# Substitutions in a minibinder against D,D-heptose 1,7-bisphosphate phosphatase

A phenylalanine flanked by two cysteines sits in a loop of D,D-heptose 1,7-bisphosphate phosphatase from a Flavobacteriales bacterium. It marks the site where our 80-residue helical minibinder is modelled to dock.

Target sequence: MIVNKQFDTLFLDRDGVINRQIIDGYVTSIQEFKFINGVFSAINKLNNIFRRIIVVTNQQCIGKGIITHEEVKKIHEFMLINIKNNGGKIDAVYYCPHLVSDNCFCRKPLTGLFIKAKDEYPEIKFEKSFMVGDSISDIEAGKKLNLNTKKITKNYTLFDWVNDFIVEI

Starting binder: MTKKERYVRKAARAHERYMRNAGGKKSSGELFEKVAQEYMKKFSLKQLKKMRRKFKAMKRKDFGPDPEDEDEDEDEDEDD

This is the structural model for those sequences.
């Protein structure tokens, strides 16, 4: 018997959620992309709870000229392949390459990345969806769209949250 | 359509084209209209002209020229 997923979409931050943040810097290569302990197990469990998982990430390093779109895409391909090889799935990745001063609509806490995701997945139901991230901008973006929100930290990771969340649902 | 309304749409389209090149192929009217509404509300005509040029320049820098760039009208000698 096929079990329906209890929730629609998990919107997930990248830095500080999937990979370790670089203090006062950016992930600029595959070598600098370090998965946070337990994240593969967390994503596996979340795949059973959510119909889809979509990464939404601010990547101002591109606007600063530190890395290119092509280099970020290679980092994201590395991320996706490793998650897949560990039994998980991320359905899509959306990133904002802009500086704050560019006046874009896509940099969190603005909602452009989420709306672009809904354009490409029109079946997304925000009221059954979550935004999980480690920054205030993630929570603010989620609240603007009436998503359920969860802020994680260095000491309360995605893995910790999902294990508590499974007990609660 | 007023001159400001026209440049709101030009700036929103320039932003949408940049986002399309950066991370996707598909663009809906919903995203475009939300960006346009915010631009109309937040920025002056002078600012909108600058934003449009900035997004077009960023797109050309990061992704190179494309046929749409050649087919799009320049500002038609409009003084402001």

All structures and binding effects here are computed, not measured. Each step makes one substitution in the working design, the best binder so far.

## Step 1: K25->P

Variant K25->P is predicted to behave as a compromised binder. K25, in the loop after the binder's first helix, only grazes target E120, and the proline variant cannot be placed reliably on the target. So faint a contact does not explain the loss. K25 stays.

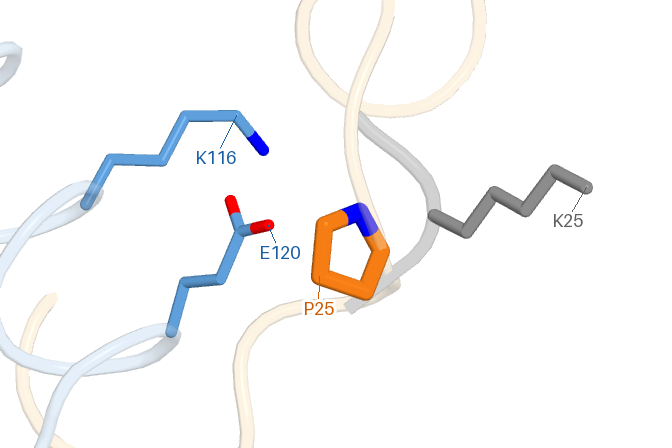
K25->P near target K116 and E120, with the old side chain gray, the new one orange and target residues blue. Throughout, dashed lines are the polar contacts of just the one model drawn; some don't hold up in repeat predictions, and the text doesn't count them.

## Step 2: D62->I

For D62->I, predicted binding to the target is much lower. D62, in the binder's third helix, rests against target H69, while isoleucine yields no dependable pose. A carboxylate can accept a hydrogen bond from histidine and a hydrocarbon cannot, which may be why aspartate suits this spot.

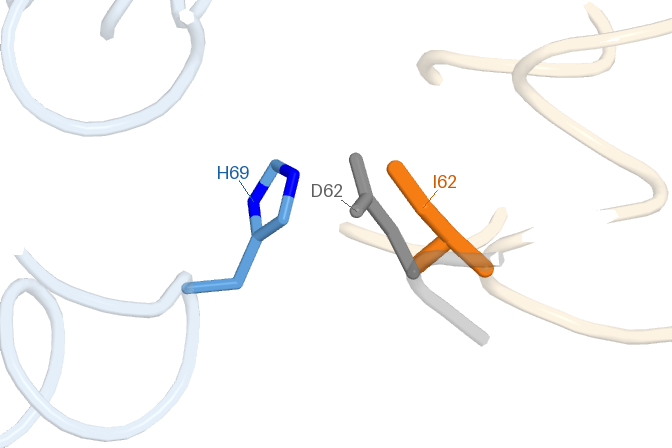
D62->I beside target H69.

## Step 3: Y18->F

Y18->F is predicted to underperform the working design. Binder Y18, in the first helix, lies against target H69, P97 and H98 and hydrogen-bonds to H69. The variant's placement is uncertain, but since phenylalanine lacks only the hydroxyl, that bond probably matters.

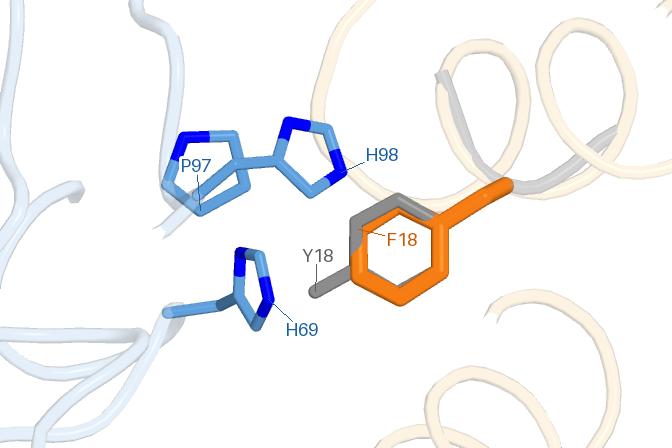
Y18->F with target H69, P97 and H98.

## Step 4: D62->L

If the binder is given D62->L, it will likely bind the target far worse. Aspartate's contact with target H69 again gives way to an unreliable pose. Leucine suits helices better than isoleucine does, so the shared problem seems to be the missing carboxylate. D62 stays.

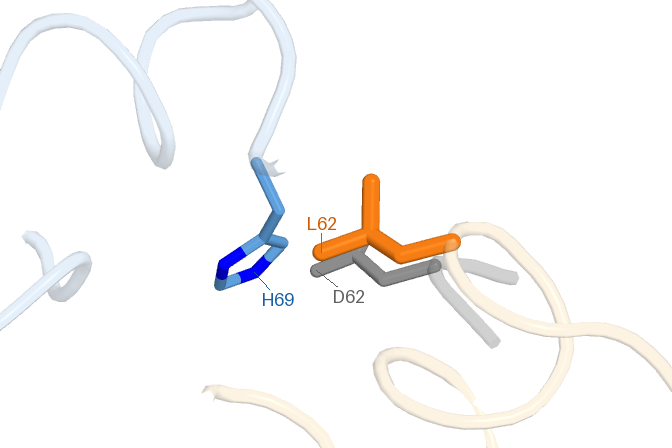
D62->L beside target H69, with the variant laid onto the earlier design's pose.

## Step 5: M19->F

The predicted outcome of M19->F is a loss of affinity. M19, in the binder's first helix, touches target C106, but the variant's contacts cannot be trusted. A rigid ring may not fit where flexible methionine does, and the substitution is dropped.

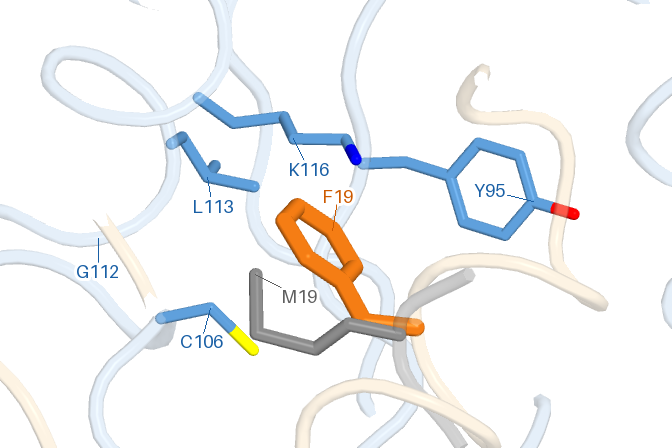
M19->F among target Y95, C106, G112, L113 and K116.

## Step 6: P65->E

Variant P65->E is modelled as equivalent to the working design. Neither residue makes lasting contact with the target from this loop beyond the third helix. Elsewhere, binder K25 gains a backbone hydrogen bond to target E120, with no evident benefit. P65 stays.

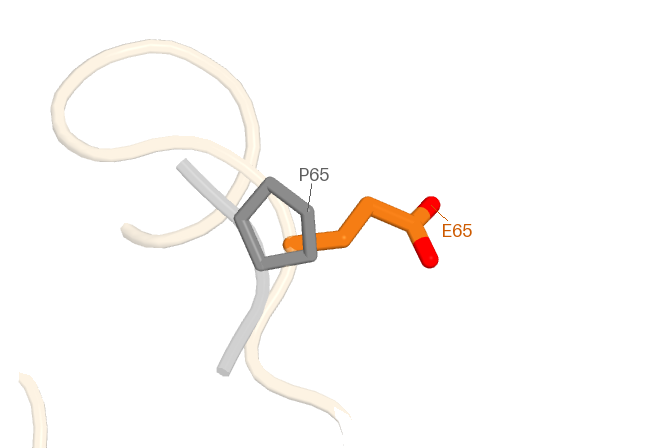
P65->E, with no target residue close enough to draw.

## Step 7: L31->Q

For L31->Q, computed binding is lower. L31, in the binder's second helix, nestles against target F105 and I115, whereas the glutamine variant finds no convincing placement. A polar amide is probably a poor partner for these hydrophobic side chains.

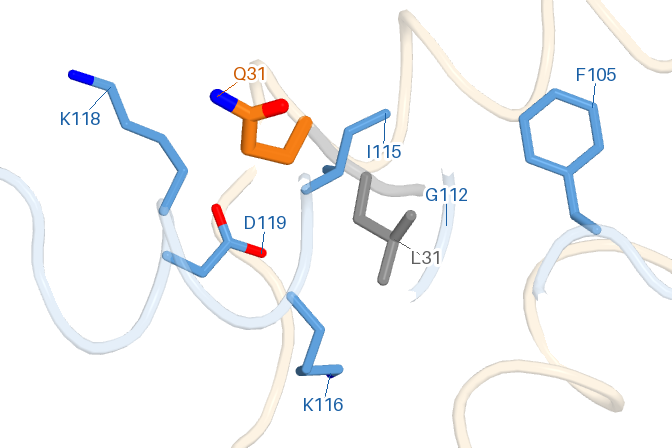
L31->Q with nearby target residues including F105, G112 and I115.

## Step 8: G24->P

G24->P is predicted to match the working design. In the binder's loop, G24 just brushes target K116. Proline instead leans on target Y94, and binder L31 gains contact with target G112. New contacts need not bring an advantage, and G24 stays.

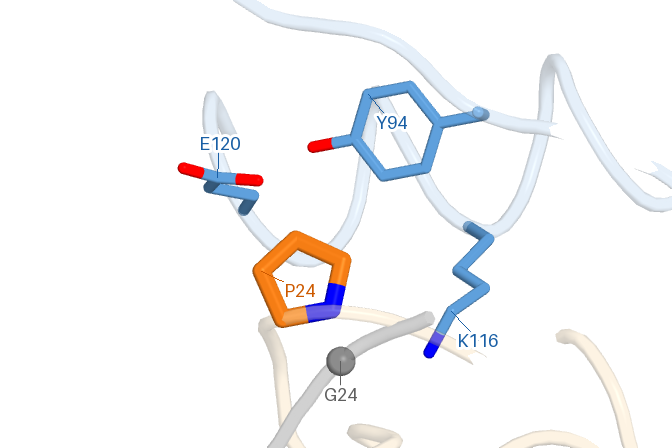
G24->P near target Y94, K116 and E120.

## Step 9: A22->Y

Given A22->Y, the binder is expected to bind far better. A22, in the first helix, makes a backbone hydrogen bond to target Y95. Tyrosine spreads across target H69, Y95, P97 and C106 and hydrogen-bonds to H98, plausibly filling space that alanine leaves empty.

Elsewhere, binder M19 reaches target L113 and K116, and binder E30 no longer sits near the like charge of target D119, although binder K54 loses its packing against target D102. Y22 joins the working design.

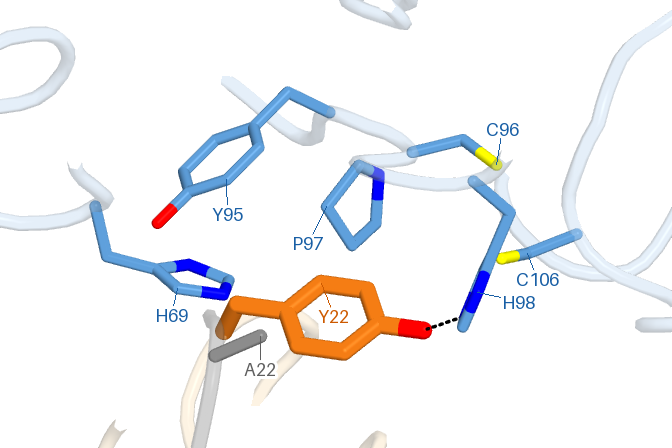
A22->Y among target H69, Y95, P97, H98 and C106.

## Step 10: Y22->G

The prediction for Y22->G is a large loss of affinity. Glycine keeps none of tyrosine's contacts around target Y95 and P97, and binder K26 loses its hold on target K116 and E120. Removing the ring probably empties the space again, and glycine may also loosen the helix.

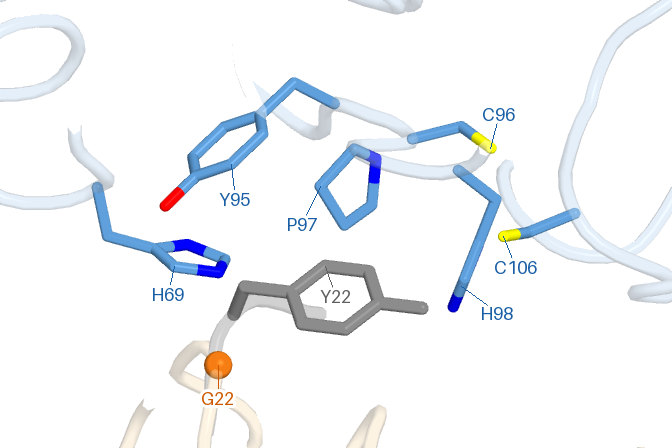
Y22->G with target H69, Y95, P97, H98 and C106.

## Step 11: L31->A

Variant L31->A is predicted to be a severely compromised binder. In the working design, leucine meets target F105, I115 and K116, but alanine touches only D119. Among other shifts, binder Y39 gains contact with target F105, while binder H15 loses its hydrogen bond to that residue's backbone. Together with step 7, this suggests that position 31 needs both bulk and hydrophobicity.

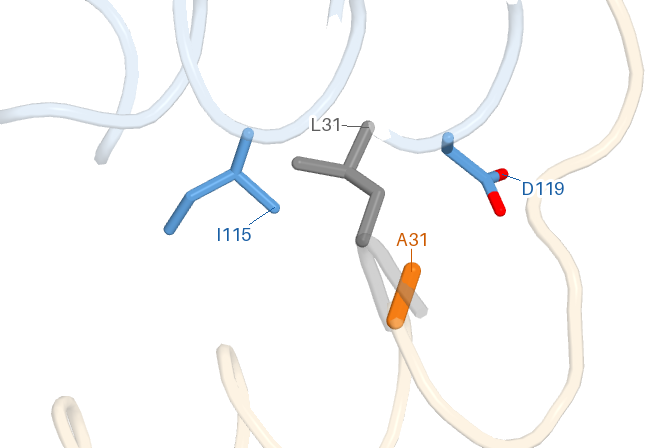
L31->A near target I115 and D119, with the old binder laid onto the new pose.

## Step 12: Y22->I

For Y22->I, modelled binding is much lower. Isoleucine still reaches target H69, Y95 and P97, but gives up C106 and the hydrogen bond to H98. Binder M19 also loses target L113 and K116. Hydrophobicity alone apparently cannot replace tyrosine's long, flat side chain.

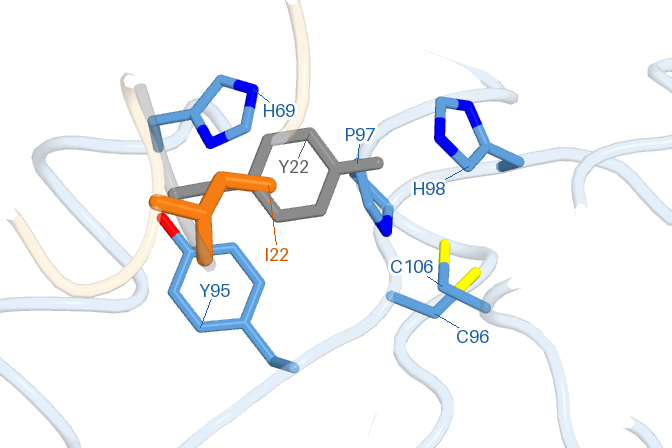
Y22->I among target H69, Y95, P97, H98 and C106.

## Step 13: F55->Y

F55->Y is predicted to underperform the working design by a wide margin. F55, in the binder's third helix, presses against target H98 and C104, while the variant's pose is unresolved. The added hydroxyl may crowd this spot or be buried without a partner. F55 stays.

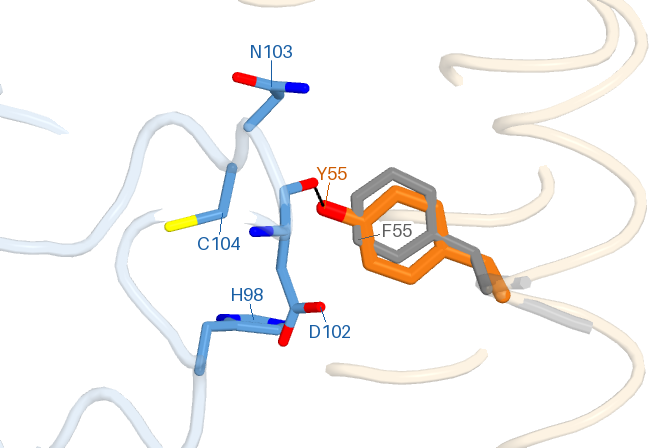
F55->Y beside target H98, D102, N103 and C104.

## Step 14: K25->P

If the binder is now given K25->P, it is expected to bind better. Lysine skims target E120, and proline only skims K116 and E120, so these contacts do not explain the gain. Proline might stiffen the loop in a shape that helps only when Y22 is present, since the same substitution fares worse alongside A22 in step 1. P25 joins the working design.

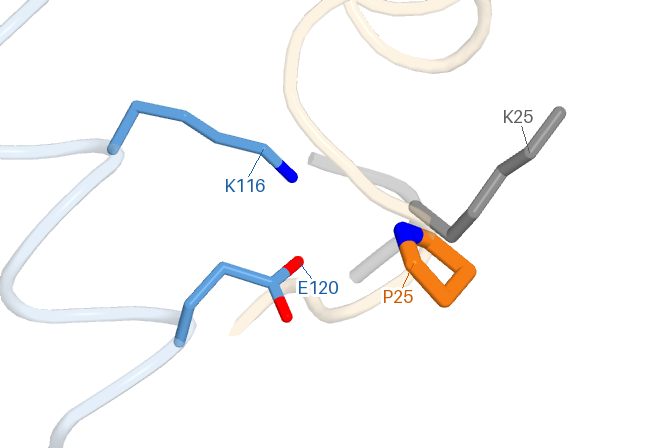
K25->P near target K116 and E120.

## Step 15: Y22->V

The predicted outcome of Y22->V is a large loss of affinity. In the current working design, tyrosine covers target H69, Y95 and P97, while valine reaches only Y95. Binder G24 and K26 lose backbone hydrogen bonds to target K116, though binder G23 gains one. Valine seems too short for the site, and Y22 stays.

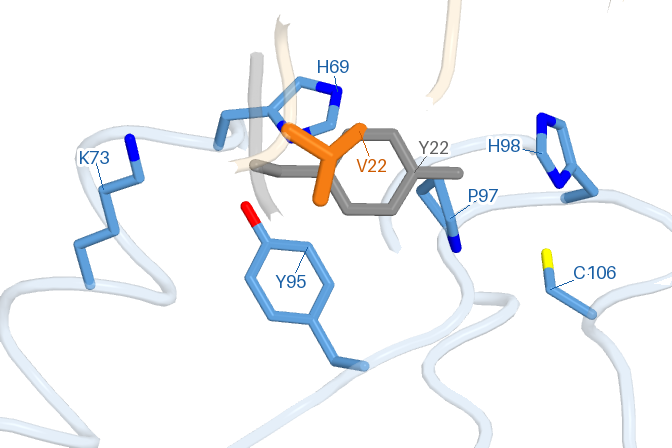
Y22->V with target H69, K73, Y95, P97, H98 and C106.

## The resulting design: A22->Y/K25->P

The best design carries A22->Y/K25->P. Its interface is modelled with confidence, and it is predicted to bind far better than the start.

Final binder: MTKKERYVRKAARAHERYMRNYGGPKSSGELFEKVAQEYMKKFSLKQLKKMRRKFKAMKRKDFGPDPEDEDEDEDEDEDD

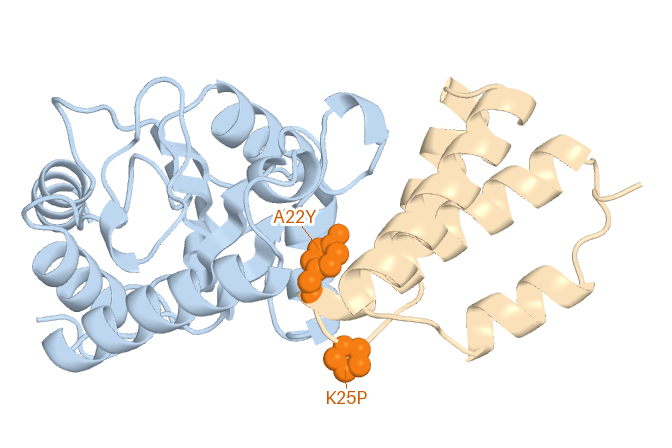
The whole final complex, with the target pale blue, the binder pale orange and the side chains of A22->Y/K25->P as orange spheres.

## What this target wants

The predictions favor tyrosine at binder position 22, spanning target H69, Y95 and P97, and a bulky hydrophobic leucine at 31 against target F105 and I115. Target H69 appears to prefer polar partners, supplied by binder Y18 and D62. Flexible methionine is favored at binder position 19, phenylalanine at 55, and proline at 25 once Y22 is in place.

Binder H15 and Y39 hydrogen-bond to the target backbone at F105 and N103 respectively, and binder K54 forms a salt bridge with target D102, though no step tests these positions.

In the binder, the predictions argue against shrinking residue 22 or 31, making 31 polar, making 62 hydrophobic, putting phenylalanine at 18 or 19, and adding a hydroxyl at 55.